# A nanobody against Campylobacterota L-asparaginase

Target L-asparaginase sequence: MIILNTGGTFNKIYDPIKGLLIVPKDNRAVEEILKNINQNITCKGLIYKDSLEFTDEDREKLVATIEKLDEKSIVVVHGTDTMDKSAAYVAQRVKDKCIIFTGSMIPYSIDKAEASSNLTLAIAKGRYAYEEGVFIAMHGIVAKHNRIYKDRQRGVFCLK

Starting nanobody (VHH) sequence: QLQLVESGGGLVQAGGSLRLSCTASGRIILMGWFRQGPGKEREFVARIGWSDGSTYYADSVKGRFTISRDNAKNTLYLQMNSLKSEDTAVYYCAAVAFGPSDDALSKPSWGKGTRVTVSS

In silico complex, binder last:
């Protein structure tokens, strides 16, 4: 199993100079969660953006990276706004792996609970309930990417 | 849209004190104070984590200013003591609100500002 980190709210930290939350060029949120749950899983930082800023080149980079990996289980930490778009993009291109997208509505650096729970859920799916396909693991739900959506009024992911 | 209303600015002699307040509407993640002096860029003053109460201060105000919050009133405070002429600025409340979009979290909301003038 490998974790690919692509940025998003999960990773954000406060920048006191700019007075806003930024996506840092590191993997500290993922690494701290793994330490706290006593897991030794490789994390690779790939993209450091909000998912609204993703280009076609970013999504191609994600696919190309997944296709070169020997690992059959891959967790992708991703921004919530276009997680469904990236999951669908990967699902069209990659058929022989268990790929689980996850993220957070609140940054780990501000409140540890959501990000930790979502990442642990994604890890458990890929490790103990392996199934070829592309999944989203958010808010206590694990489903195929086309069976789950973000309810923007409630700020949560829901089954279709 | 998050609404921020500052108050407590005014004219004060050097060495004096003022207390600023900022009332927010909505669900807050983080709040802080910034200031803009005459002919200067806006600069950080202090912030407070809304959940954990952690505080951070700019070096220029440490030991003189105290940031605090009242979660029940959704209100941020800045106690300014030992004021200097260099503290003359428009003071802005800034907040990061919980929202449905990733980019909403990256875009702070700002108050209109309250003017503080420190006379020598």
């Amino acid at each position: 199993m490998i974790i690919l980190n692509t940025g998003g709210t999960f990773n954000k930290i406060y920048d006191p100079i700019k007075g806003l939350l930024i996506v840092p060029k590191d993997n500290r949120a993922v690494e701290e969660i793994l330490k706290n749950i006593n897991q030794n899983i490789t994390c690779k930082g790939l993209i450091y953006k909000d998912s609204l800023e993703f280009t076609d080149e970013d999504r191609e980079k994600l696919v190309a990276t997944i296709e070169k990996l020997d690992e059959k289980s891959i967790v992708v930490v991703h921004g919530t706004d276009t997680m469904d778009k990236s999951a669908a993009y990967v699902a069209q291109r990659v058929k022989d792996k268990c790929i689980i997208f996850t993220g957070s509505m609140i940054p780990y650096s501000i409140d540890k609970a959501e990000a930790s729970s979502n990442l642990t859920l994604a890890i458990a799916k890929g490790r103990y309930a392996y199934e070829e396909g592309v999944f989203i693991a958010m808010h206590g739900i694990v489903a195929k990417h086309n069976r789950i959506y973000k309810d923007r009024q409630r700020g949560v992911f829901c089954l279709k | 849209q998050l609404q921020l209303v500052e108050s407590g600015g005014g004219l004060v002699q050097a060495g004096g004190s003022l207390r600023l307040s900022c009332t927010a509407s909505g669900r807050i993640i983080l709040m802080g104070w910034f200031r803009q002096g005459p002919g200067k860029e806006r600069e950080f003053v202090a912030r407070i984590g809304w959940s954990d109460g952690s505080t951070y201060y700019a070096d220029s105000v440490k030991g003189r200013f105290t940031i605090s919050r009242d979660n029940a009133k959704n209100t941020l405070y800045l106690q300014m003591n030992s004021l200097k002429s260099e503290d003359t600025a428009v003071y802005y409340c800034a907040a990061v609100a919980f929202g449905p979009s990733d980019d909403a979290l990256s875009k702070p909301s700002w108050g209109k500002g309250t003017r503080v003038t420190v006379s020598s």

## The site

The target offers a largely nonpolar strip (Tyr14, Pro16, Gly19, Leu20, Leu21), a hydrophobic patch (Met105, Ile106, Ile110), a polar cluster (Thr9, Lys12, Asp50, Thr80, Asp81) and a basic segment from Lys150 to Gly155. The nanobody's CDR3 loop reaches all of these regions, helped by CDR1 and the framework. Numbering is sequential along each chain and follows no antibody scheme.

All structures and outcomes here come from computational predictions assessed at the interface, and none is measured. Each step makes swaps in the current lead, the best design so far, and is compared with it.

## CDR3 and the Ile110 patch

Step 1, P100R/D102R, is predicted to destabilize the complex. In the starting binder, the Pro100 backbone hydrogen-bonds to target Lys150, while Asp102 bonds to target Thr9, Lys12 and Asp81. The variant cannot be placed reliably, so crowding by the long arginines is only a possible cause.

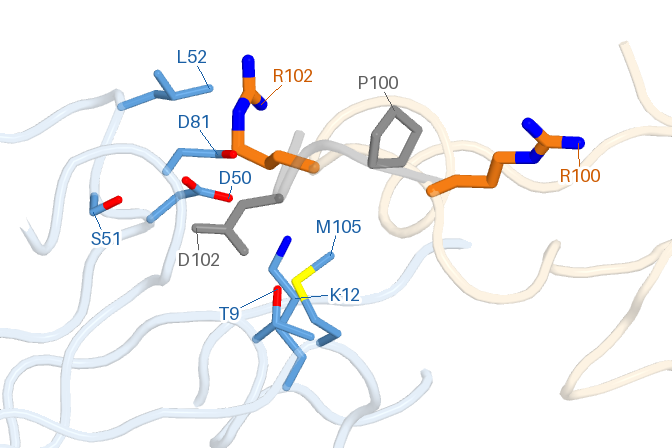
P100R/D102R near target Thr9, Lys12, Asp50 and Asp81, with old side chains in gray, new ones in orange and target residues in blue. Only one of the repeated predictions is pictured each time, with dashes for its possible hydrogen bonds; the description keeps to bonds found in a majority of the models.

Step 2 tries D102H/D103Y, and the design is predicted to bind more weakly. Rings replace binder Asp102 in the polar cluster and Asp103 against target Leu52. They may be too bulky, but the pose is too uncertain to tell. The starting design remains the current lead.

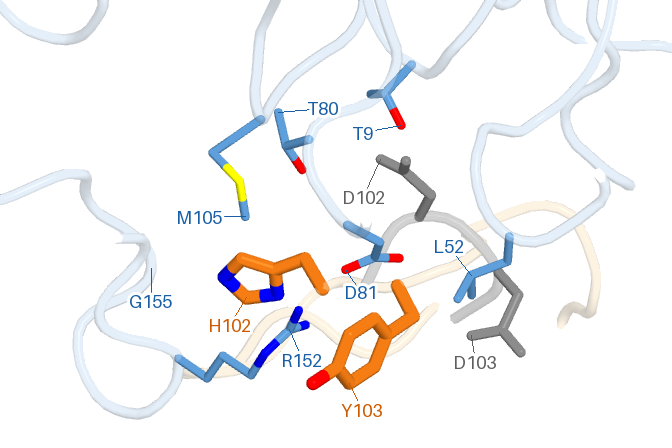
D102H/D103Y laid onto the earlier pose, near target Thr9, Leu52 and Asp81.

With G49S/D52S in step 3, the modelled interface improves, and both swaps are carried forward. Neither of these CDR2-region positions has a steady target contact beforehand. Binder Ser49 now rests against target Ile110 and hydrogen-bonds to its backbone, Ser52 grazes the same residue, and binder Phe34 gains contact with target Pro16. Small hydroxyl groups plausibly suit an exposed backbone, though neither swap is tested alone.

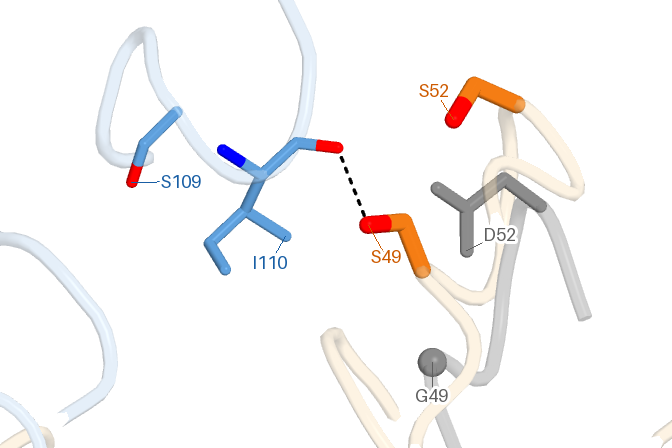
G49S/D52S beside target Ser109 and Ile110.

Step 4, L30E/S52T, is predicted to be severely damaging and is dropped. Binder Leu30 in CDR1 lies against target Tyr14 and Ile110, whereas Ser52 only brushes Ile110. The variant has no dependable pose. A charge in that nonpolar setting is a likely cost, but the threonine may contribute.

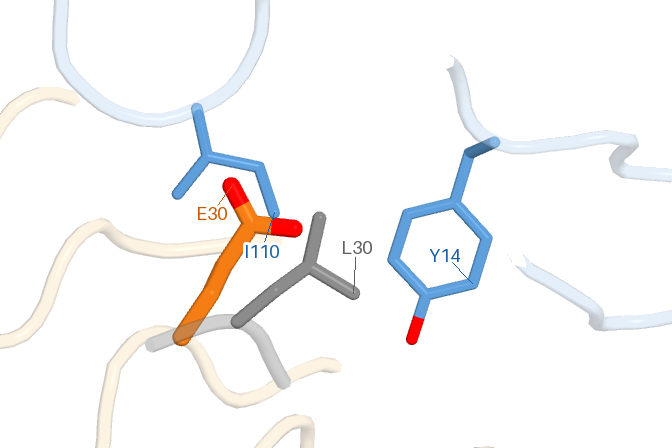
L30E with target Tyr14 and Ile110.

## The polar cluster around Asp81

Step 5 introduces D102S/S106N, which is predicted to stabilize the complex and becomes the current lead. Binder Asp102 is well hydrogen-bonded but sits close to the like charges of target Asp50 and Asp81. Ser102 gives up the bonds to target Thr9, Lys12 and Thr80 and offers Asp81 a neutral hydroxyl. Binder Asn106 keeps serine's bond to target Lys12 and trades one to the Leu21 backbone for one to Asp50. Relief of repulsion, the new bonds or both could explain the gain.

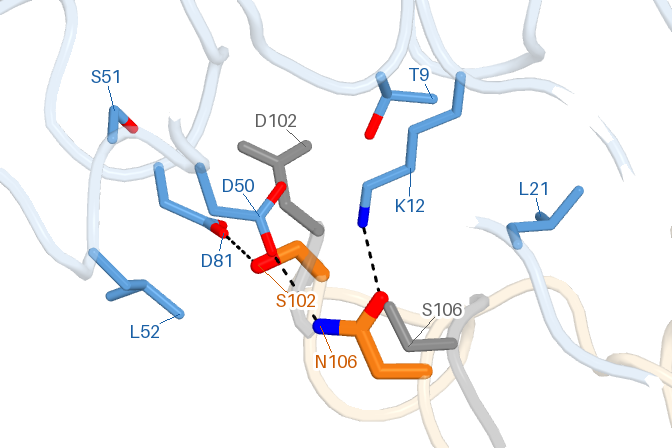
D102S/S106N among target Lys12, Leu21, Asp50 and Asp81.

After R27Y/D103G in step 6, the modelled interface deteriorates sharply. Binder Arg27 and Asp103 make only glancing contact with target Arg154 and Leu52, respectively, and the variant cannot be positioned with confidence. These contacts do not explain so large a loss.

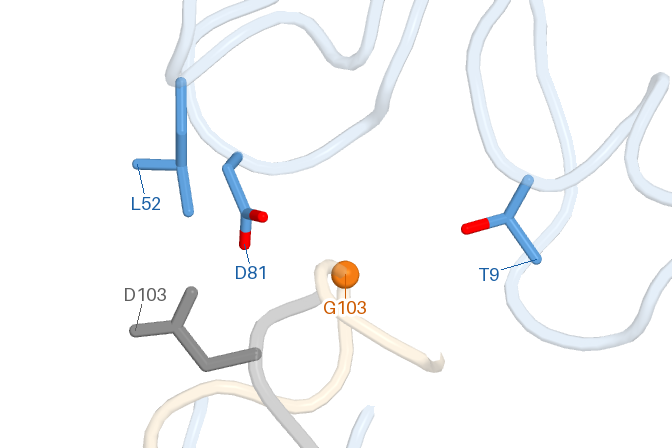
D103G laid onto the earlier pose, near target Thr9, Leu52 and Asp81.

Step 7, P100D/S102H, is predicted to weaken binding. Binder residue 100 leaves target Lys150 and Arg152 to hydrogen-bond with Thr9 and Thr80, bringing its new negative charge near Asp81. Binder His102 loses serine's bonds to Asp81 and finds no steady partner, and Ile29 parts from target Ile110. The loop appears to rearrange unfavorably.

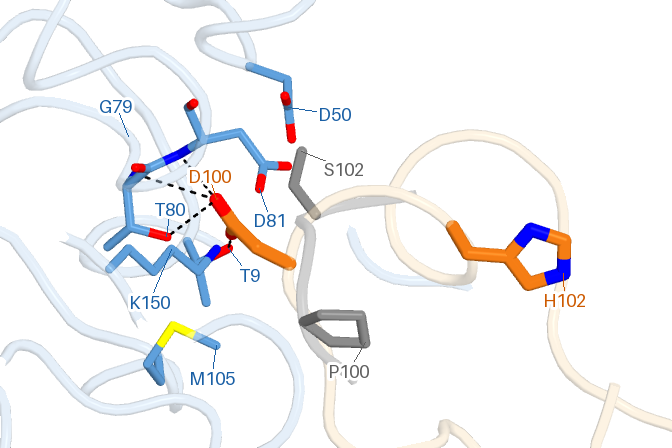
P100D/S102H near target Thr9, Thr80 and Asp81, with the old binder laid onto the new pose.

## The Tyr14 strip and the basic segment

Step 8 makes the single swap V96I, and the design is predicted to bind more tightly. At the base of CDR3, binder Val96 reaches only target Leu21, while Ile96 also meets Tyr14 and Leu20. The extra carbon probably fills nonpolar space while preserving valine's branched shape. Ile96 joins the current lead.

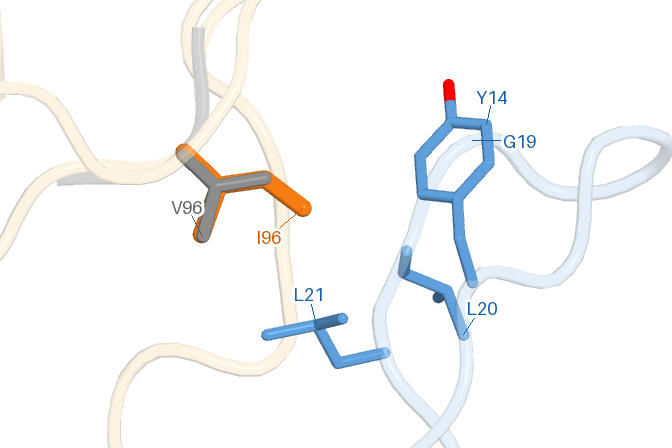
V96I with target Tyr14, Leu20 and Leu21.

In step 9, I96M/P100T is predicted to be damaging. Binder Met96 retains target Leu20 and Leu21 but loses Tyr14, and binder Pro108 loses target Gly19. Thr100 keeps the backbone bond to target Lys150 and adds a bond to the Arg152 backbone. Poorer packing along the strip may outweigh that addition, although the swaps are not separated.

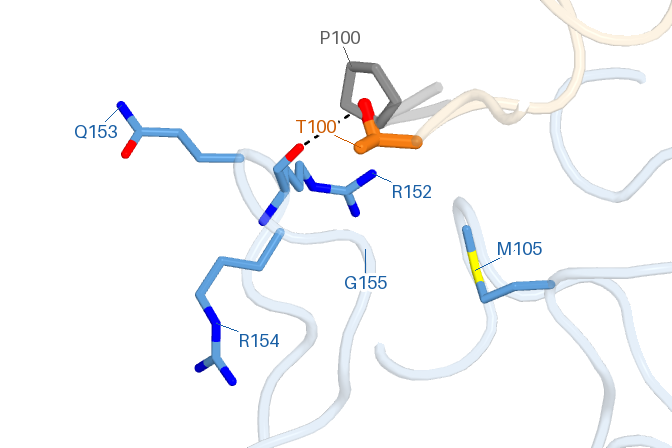
P100T beside target Arg152 and Gly155.

Step 10, L30M, is predicted to destabilize the complex. Binder Met30 touches target Tyr14 and Ile110, where leucine in the current lead touches only Tyr14, and binder Ser102 gains a bond to target Asp50. The contacts do not account for the result. Ordering a more flexible side chain may be the cost, and Leu30 stays.

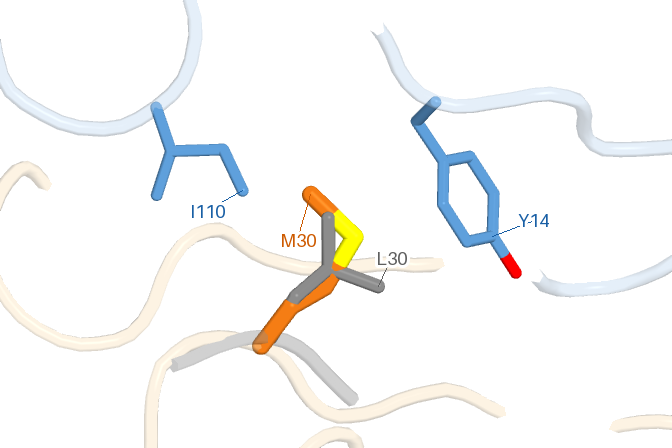
L30M with target Tyr14 and Ile110.

Step 11 tests P100Y/P108I, and predicted binding is much weaker. Binder Tyr100 lies against target Arg154, abandoning Lys150 and Arg152, while Ile108 exchanges target Leu20 for Tyr14. In the binder framework, Phe44 loses target Tyr14 and Pro16, and Phe34 moves from Gly19 to Tyr14. This suggests a shift in how the nanobody sits on the whole strip.

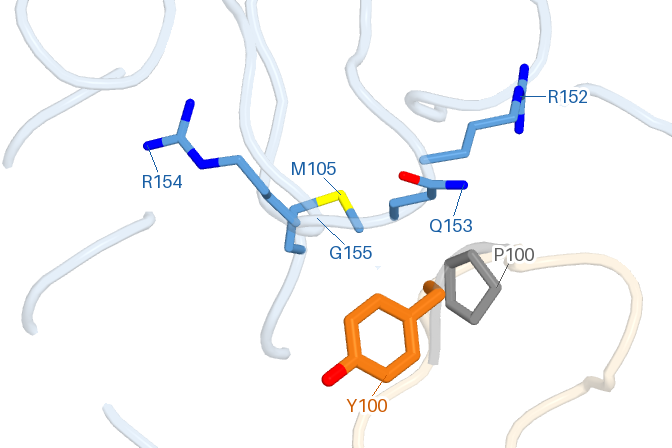
P100Y near target Arg152, Gln153 and Arg154.

P100D alone, in step 12, is predicted to be tolerated, with no clear change, and is not kept. Binder Asp100 gives up proline's contacts with target Lys150 and Arg152 and approaches the like charge of Asp81. A new bond from binder Arg27 to the target Arg154 backbone may compensate. This points to His102, or the combination, as the problem in step 7, though the current lead has since changed.

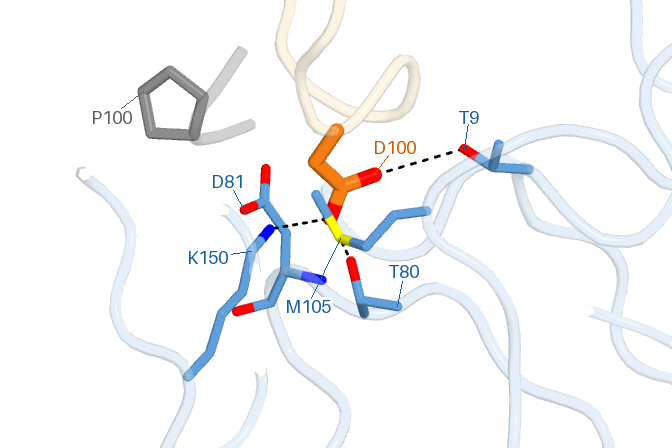
P100D near target Asp81 and Lys150, with the old binder laid onto the new pose.

## The flanks of CDR3

Step 13, F98L/N106W, is predicted to destabilize the complex greatly. Binder Phe98 covers target Met105, Ile106 and Gly155, whereas the smaller Leu98 scarcely reaches Met105. Binder Trp106 leans on target Thr9 and Leu21 but forfeits asparagine's bonds to Lys12 and Asp50. Either loss could matter, and new bonds from binder Arg27 and Ser102 do not make up the difference.

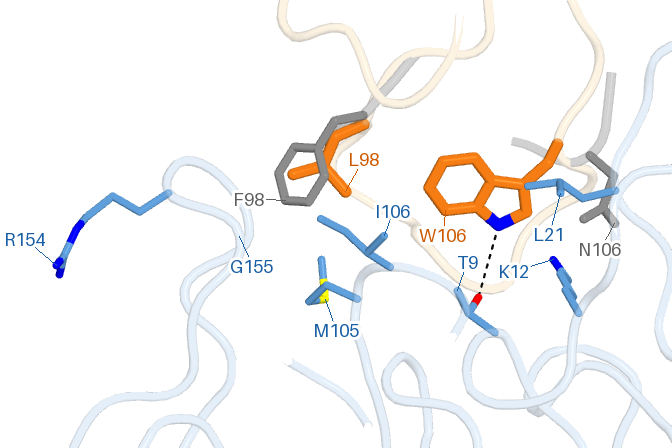
F98L/N106W with target Thr9, Lys12, Leu21, Met105 and Ile106.

With N106D in step 14, the modelled interface is about as good as before, so asparagine stays. Binder Asp106 forms a salt bridge with target Lys12 and a backbone bond with Leu21, but target Asp50 turns from a hydrogen-bond partner into a nearby like charge. Attraction and repulsion may roughly cancel.

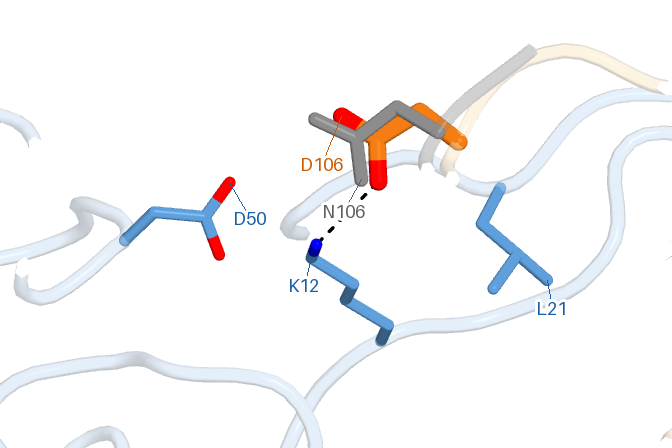
N106D among target Lys12, Leu21 and Asp50.

Step 15, S51K/S101T, is predicted to be neutral and is set aside. Binder Lys51 reduces serine's hydrogen bond with target Asp111 to a faint contact, so opposite charges do not guarantee a salt bridge. Binder Thr101, like serine, only skims target Leu52 and Asp81. New contacts from binder Leu105 to target Lys12 and Leu21 may offset the lost bond.

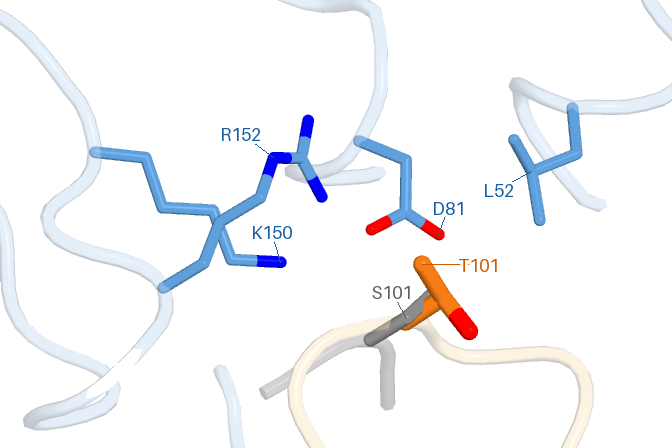
S101T near target Leu52, Asp81, Lys150 and Arg152.

In step 16, G99D/K107Y is predicted to be advantageous, and both swaps enter the current lead. Binder Lys107 has no steady partner, but Tyr107 settles against target Leu20. Residue 99 stays in marginal contact with target Met105. Nearby, binder Pro100 moves from target Lys150 and Arg152 to Gln153 and Arg154, and binder Ser101 pairs backbones with Arg152. The gain may come from aromatic packing, a reshaped loop or both.

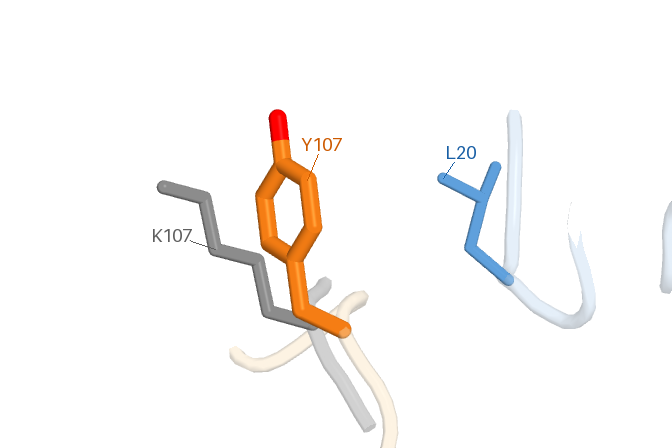
K107Y beside target Leu20.

Step 17, A97P/A104S, leaves predicted binding essentially unchanged and is not adopted. Binder residue 97 has no steady target contact in either form. Ser104 keeps alanine's contact with target Leu52, meets Asp50 and bonds to Asp81. Meanwhile, binder Asn106 loses its bonds to target Leu21 and Asp50, and Tyr107 leaves Leu20, so gains and losses seem to balance.

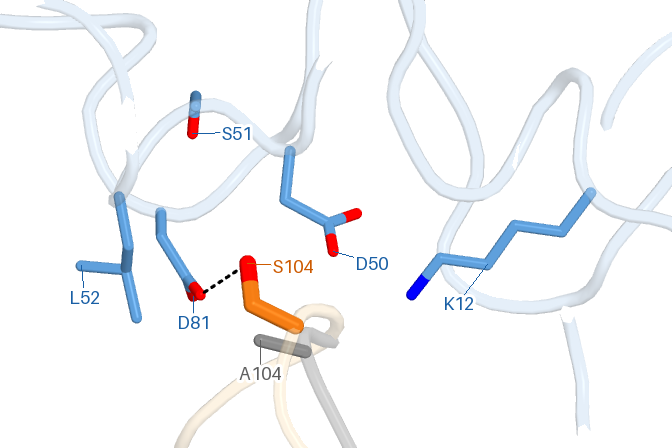
A104S near target Asp50, Leu52 and Asp81.

## What this target wants

The best design overall comes from step 16. It carries G49S/D52S/V96I/G99D/D102S/S106N/K107Y, and its confidently modelled interface is greatly improved over the start.

Final sequence: QLQLVESGGGLVQAGGSLRLSCTASGRIILMGWFRQGPGKEREFVARISWSSGSTYYADSVKGRFTISRDNAKNTLYLQMNSLKSEDTAVYYCAAIAFDPSSDALNYPSWGKGTRVTVSS

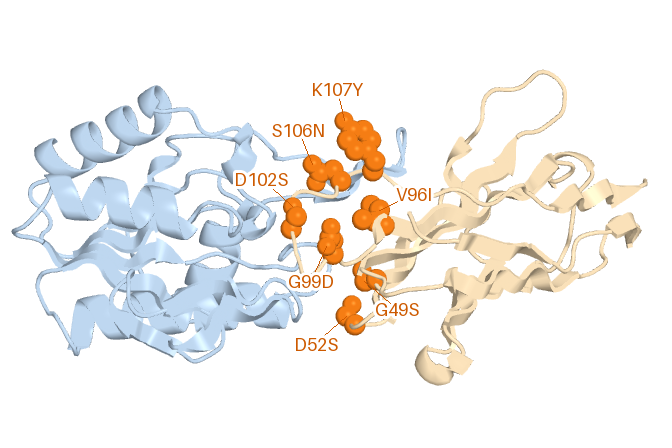
The whole final complex, with the target in pale blue, the binder in pale orange and side chains that differ from the start as orange spheres.

The predictions favor closely fitted nonpolar side chains along the target's Tyr14 to Leu21 strip, supplied by binder Leu30, Phe34, Phe44, Ile96, Tyr107 and Pro108. Binder Phe98 provides an aromatic cover for target Met105 and Ile106. Single swaps directly support isoleucine over valine at 96 and leucine over methionine at 30.

At polar contacts, the favored designs carry small neutral hydrogen-bonding groups, though this evidence comes from paired swaps. Binder Ser49 and Ser52 engage the target Ile110 backbone, Ser102 meets target Asp81, and Asn106 bridges target Lys12 and Asp50. Acidic residues can still fit: aspartate is tolerated at binder 100 or 106, and in the final model binder Asp103 bonds to target Thr9 and Thr80 despite nearby Asp81.

The predictions disfavor designs with bulky residues at binder 102 or 106, a charge at 30, a smaller side chain at 98, or replacements for Asp103 or Pro108. Each of these appears only alongside another swap, so its individual cost remains uncertain.